The target is a CENP-V/GFA domain-containing protein from the fungus Cylindrobasidium torrendii FP15055 ss-10, possibly a single domain of it. The site lies across several strands and their neighbouring loops, and the binder is a helical miniprotein of 63 residues.

Target sequence: MSPTTFDAIEGGCLCGDIRYKVTFTKSPEDPQNQPFLAAICHCTQCRKESGALLMHFIILNPPTAIEWLSSARPKEYISSYKAKRGFCGSCGSSLTYESILDPHVHAPVFALMTGSIDQKYLQGEEGKALSKASIQVWCDRAVKGVTDELFEYAERHAGNA

Starting binder sequence: GYEREMMRIIQEVANDPSLTPREKLIIILVLLMQDDKEKLSIEEIRELVERMKEEFAERRARQ

In silico complex, binder last:
């Protein structure tokens, strides 16, 4: 039931200083525990941070499935008490979104900007699994007449009050 | 205050045995990605979480 994608993908920032690899571990015995979730957020913070009209990202499961191949690491901007956003300090590429949780809270979230994934991993049916978002959140914040109907195939959550 | 209440709600979702791991992740993501300049009240957040739980329960009942 999970989307079929590559066993591993690579990506990084525009200038190449930051490189990563993600290894996807499938759990066929638990279809609710998939190796990633592809998502879109329409909120204003995501627009301003990414510089695009929306933020498209993949959430990793486990959140530790990433390996950094470079010595450079994203710089972090603490965007709220609950979240930090990573970017390349040299070229500005938006790369990560990560929860800041109390050590006793067992619900960490770690996401990679889908646009930071190398182009070869965004091609074909395997690449479609990474880019065709399963969910979109905060849809009432979408740019009306522009982004509000682009992803009707994705489950809508929040902002429908 | 607000931040403490929000983190409490996130923890309650994370520990809710009625939710699958995917459902927990989606709710927590929505709470994490709330725009801090257009944020909902705690009361509205609790209503949102309950509505999402109800929608997930309805989806399970239809499958």

The binder's second helix rests on target strand residues including Phe57, Ile59, Tyr97 and Val137. Its first helix meets the target's Tyr81, Leu101 and Val105, and its third meets His157 and Ala158. Every structure and effect described here comes from a computational prediction, with nothing measured in the laboratory. Each variant is made from the running best, initially the starting design, and compared with it.

The first variant combines L29F and E38N, and the predicted effect is neutral. In the second helix, Phe29 keeps leucine's contacts with the target's Phe57 and Ile59 and also reaches Ala39 and Val137. The binder's loop residue Asn38 retains a backbone hydrogen bond to target Arg141 but loses the salt bridge. A gain may offset a loss, or both may matter little.

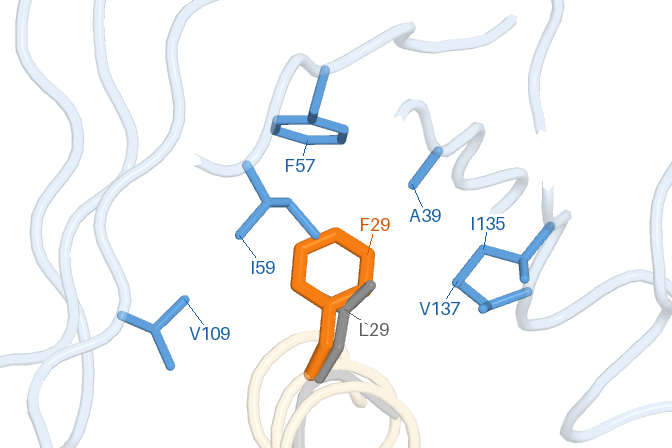
L29F is shown with target Ala39, Phe57, Ile59 and Val137, with the old side chain gray, the new one orange and target residues blue. Only one of the repeated predictions is pictured each time, with dashes for its possible hydrogen bonds; some don't hold up in repeat predictions, and the text doesn't count them.

R51I, in the third helix, is expected to leave affinity about the same. Neither arginine nor isoleucine makes lasting contact with the target here.

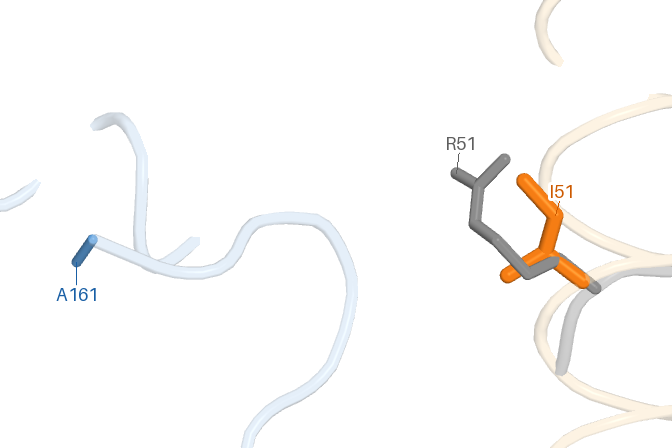
R51I is shown with target Ala161.

With Y2R, the binder is about as likely to bind, by the model. Tyr2, in the first helix, only grazes the target's Tyr81, so arginine gives up little by making no stable contact.

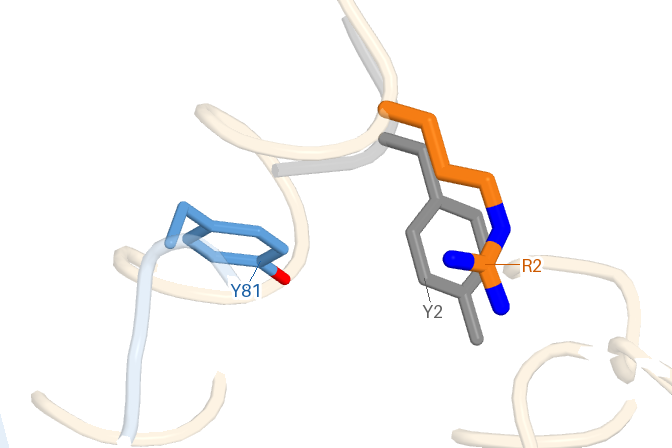
Y2R is shown with target Tyr81.

For T20S, the predicted effect is negligible. Serine lacks threonine's methyl group, and this loop position stops packing against the target's Gln32, a contact that appears dispensable.

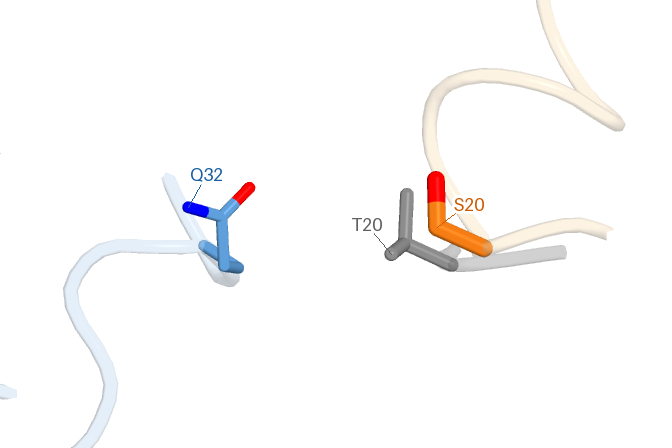
T20S is shown with target Gln32.

R51A is expected neither to help nor to hurt. Alanine also stays clear of the target, so this position seems indifferent to both size and charge. The starting design remains the running best.

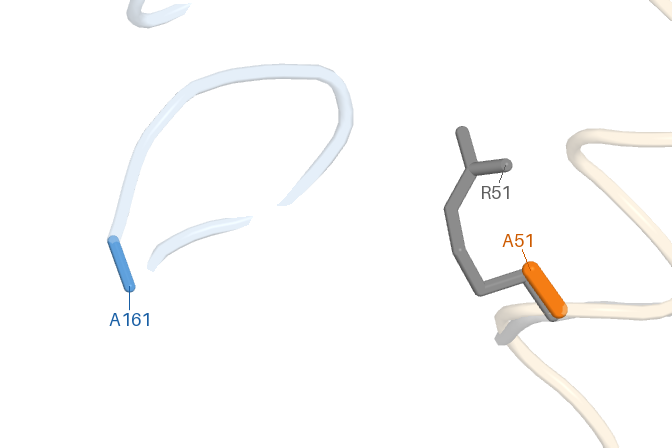
R51A is shown with target Ala161.

Together, L29E and L31I are expected to reduce affinity sharply. Glu29 leaves the target's Phe57 and Ile59 and forms hydrogen bonds with Tyr97, Ser99 and His106, while the binder's Leu25 comes away from target Leu37 and Ile59. Ile31 loses leucine's faint contact with target Lys82. The cost of placing a charge on a hydrophobic surface is a likely cause, although the mutations are not tested separately.

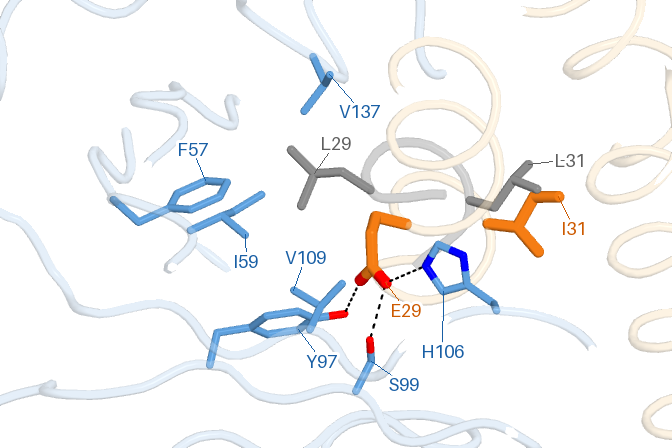
L29E and L31I are shown with target residues including Phe57, Ile59, Tyr97, Ser99 and His106.

The pairing of E3L with L31I is expected to hurt. Leu3 lies against the target's Tyr81 as glutamate does, and Ile31 again has no lasting contact. The binder's Leu32 loses its backbone hydrogen bond to target Tyr97, and the first helix exchanges some contacts. Isoleucine's branching near the backbone may disturb the second helix, but either mutation could be responsible.

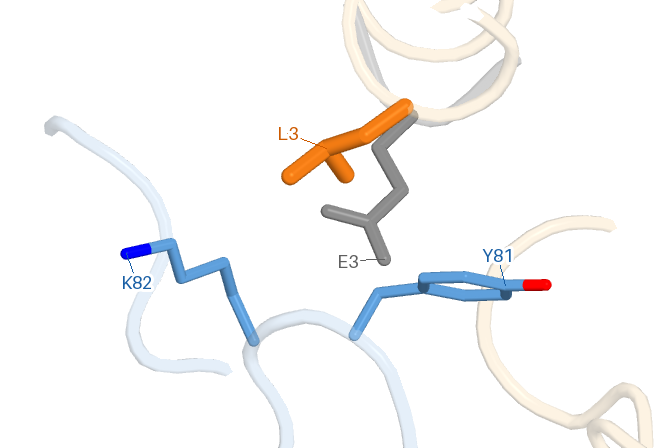
E3L is shown with target Tyr81 and Lys82.

A variant carrying L40A and R59Q is more likely to bind, by the model. Ala40, in a loop, gives up leucine's packing on the target's Trp138, and Gln59, in the third helix, loses arginine's marginal contact with target Glu155. The binder's Ile28 gains a contact with target His106. These changes offer no clear explanation, and neither mutation can be credited alone. Both are carried forward in the new running best.

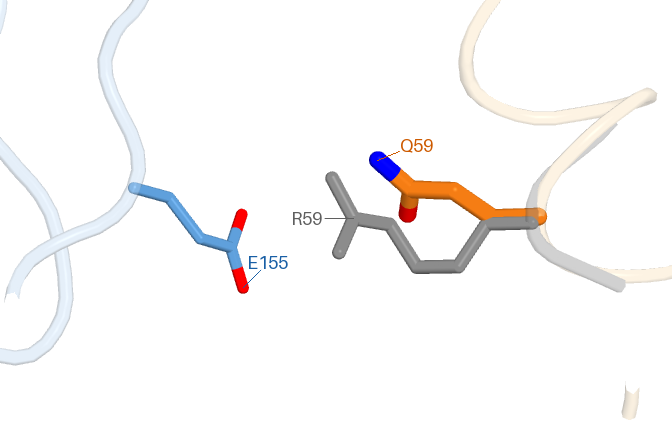
R59Q is shown with target Glu155.

For L25F with L48K, the predicted effect is negative. Phe25, in the second helix, still covers the target's Leu37 and Ile59 and adds Val109, while Lys48, in the third, moves from target Ala158 to Trp138. The binder's Ala14 and Thr20 lose their holds on target His106 and Gln32, respectively. The ring may crowd the interface, or lysine may be a poor substitute for a hydrophobic contact.

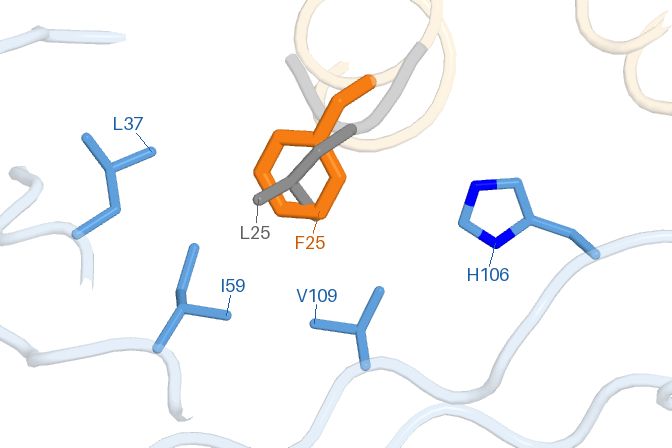
L25F is shown with target Leu37, Ile59, His106 and Val109.

Combining E3S and I10Y in the first helix makes the binder far less likely to bind, by the model. The short Ser3 scarcely reaches the target's Tyr81. The bulky Tyr10 keeps isoleucine's contact with target Val105 but trades His106 for Leu101. Either change could unseat this helix from the target's loops.

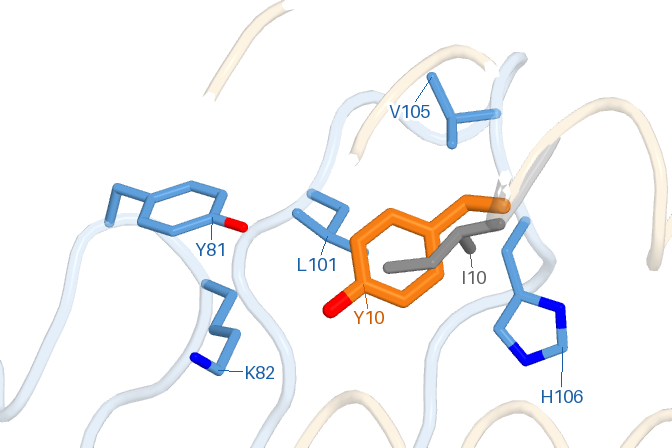
I10Y is shown with target Tyr81, Lys82, Leu101, Val105 and His106.

V30F is expected to reduce affinity. Val30, in the second helix, nestles against the target's Val137, Trp138 and Ala158 and makes a backbone hydrogen bond to Trp138. Phenylalanine loses all of this and rests on target Gly159, which suggests that the space is too small for a ring.

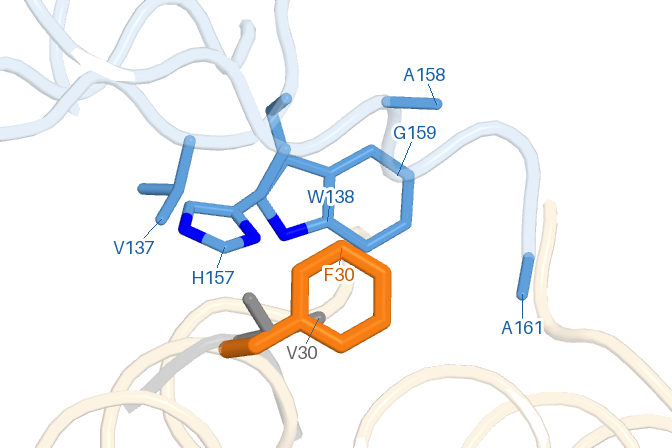
V30F is shown with target Val137, Trp138, His157, Ala158 and Gly159.

The predicted effect of L31E is negative. In the running best, Leu31 makes a backbone hydrogen bond with the target's Lys82, whereas glutamate only brushes that residue despite its opposite charge. Leucine may help position the end of the second helix, which would also fit the variants containing L31I.

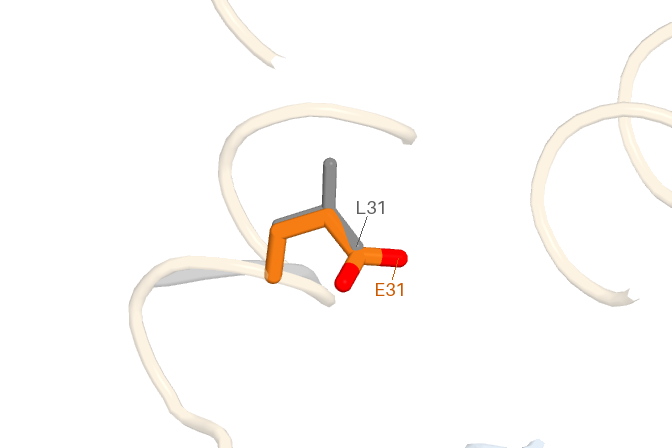
L31E is shown, with no target residue close enough to be drawn.

L32R and M33A together are expected to hurt severely. In the running best, Leu32 lies against the target's Lys82, Ser99 and Val109, with a backbone hydrogen bond to Tyr97, and Met33 fits against target Cys41, Phe57 and Tyr97. The model cannot place the variant reliably, so its contacts are unknown. Adding a charge while removing hydrophobic bulk probably disrupts the centre of the interface, though each mutation's share is unresolved.

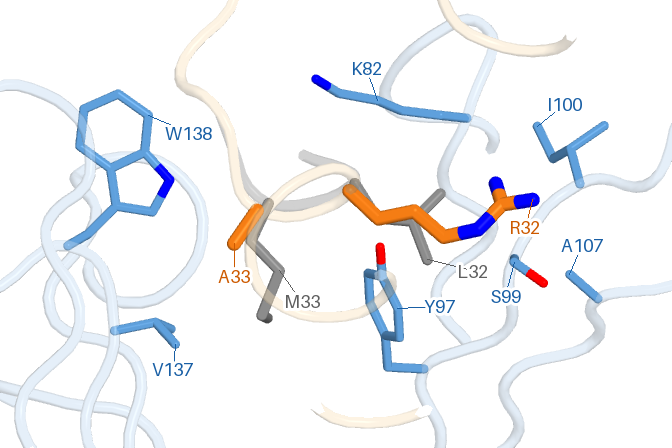
L32R and M33A are shown with target residues including Lys82, Tyr97, Ser99 and Trp138.

With I10L, the binder is less likely to bind, by the model. Leucine touches the target's Leu101 in place of Val105 and His106. Since the side chains are isomers, shape appears to matter, and Tyr10 likewise loses His106.

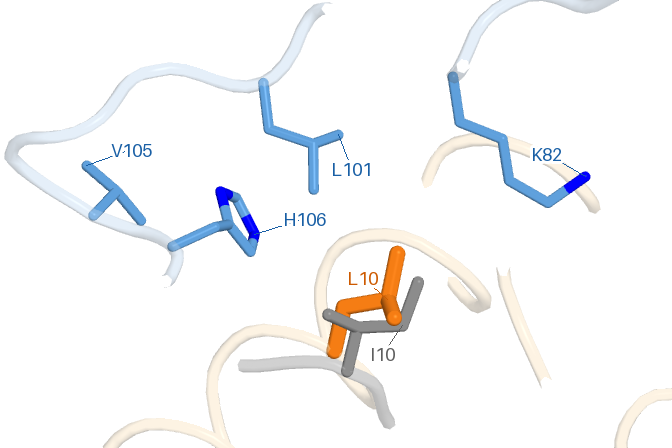
I10L is shown with target Lys82, Leu101, Val105 and His106.

E3Q is expected to enhance affinity. Both side chains lie against the target's Tyr81, so the contacts do not explain the difference. A neutral amide of the same length may suit the aromatic ring better than a carboxylate; the earlier leucine and serine are also neutral, but differ in shape and come with other mutations. E3Q joins the running best.

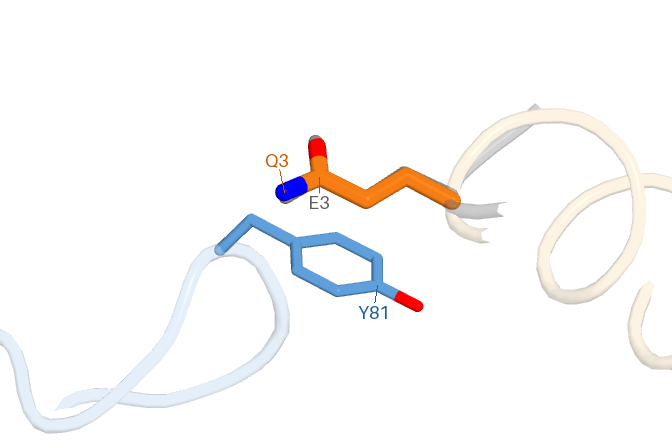
E3Q is shown with target Tyr81.

Q3E with K39R has a negative predicted effect. Glu3 still touches the target's Tyr81, which the loop residue Arg39 now grazes, whereas lysine has no lasting contact. The binder's Ile10, Gln11 and Ile28 lose contacts with target Val105, His104 and His106, respectively, although others form. The result agrees with a preference for glutamine at position 3, but K39R may contribute.

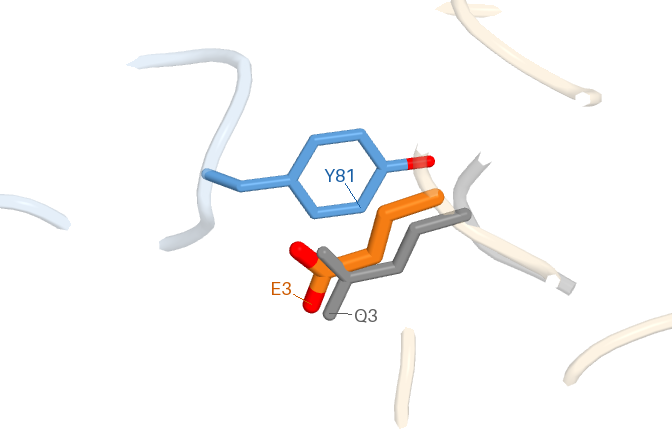
Q3E is shown with target Tyr81.

M7Q is expected to make little difference. Glutamine takes over methionine's packing against the target's Leu101, suggesting that this first-helix position tolerates a polar group. The salt bridge between the binder's Asp36 and target Lys82 disappears without evident cost, and the running best is unchanged.

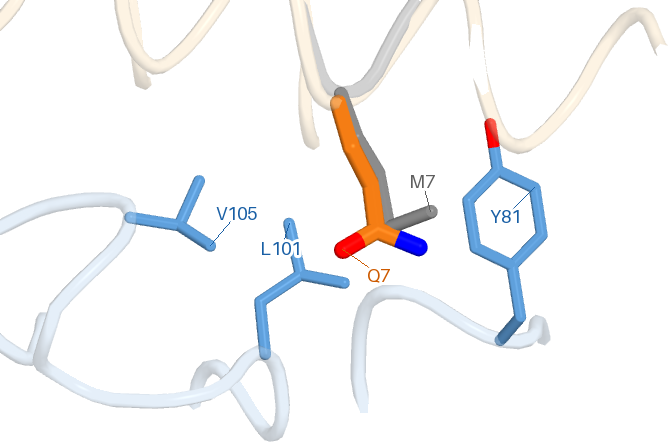
M7Q is shown with target Tyr81, Leu101 and Val105.

The best design overall carries E3Q, L40A and R59Q. It is more likely to bind than the starting design, by the model, and its interface is predicted with confidence.

Final binder sequence: GYQREMMRIIQEVANDPSLTPREKLIIILVLLMQDDKEKASIEEIRELVERMKEEFAEQRARQ

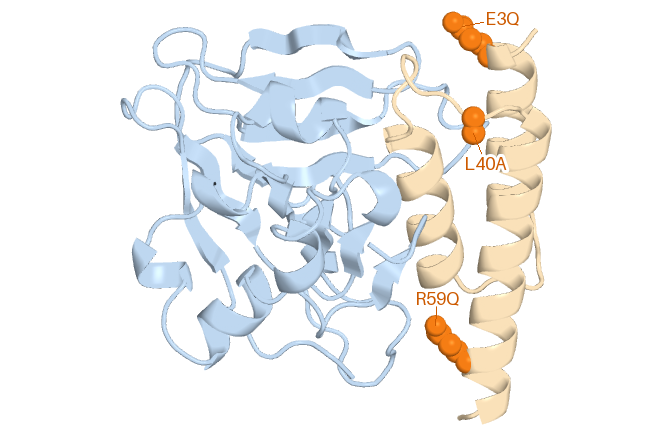
The final complex is shown with the target pale blue, the binder pale orange and the side chains that differ from the start as orange spheres.

For this target, the predictions favor a second helix with closely fitted hydrophobic side chains. The binder's Leu25 and Leu29 cover the target's Leu37, Phe57 and Ile59, Val30 fits beside target Val137 and Trp138, and Leu32 and Met33 sit around target Tyr97. Val30 and Leu31 are supported by single mutations, while the evidence for the others comes from pairs, in one of which Phe29 is tolerated. In the first helix, the predictions favor Ile10 against target Val105 and His106, and Gln3 against target Tyr81. Ala40 and Gln59 are favored as a pair, and binder positions 2, 7, 20 and 51 tolerate the replacements tried. The changes to avoid are a large ring at binder position 30, leucine at 10 and glutamate at 31, and probably also charges at 29, 32 or 48, rings at 10 or 25, and shortened side chains at 3 or 33.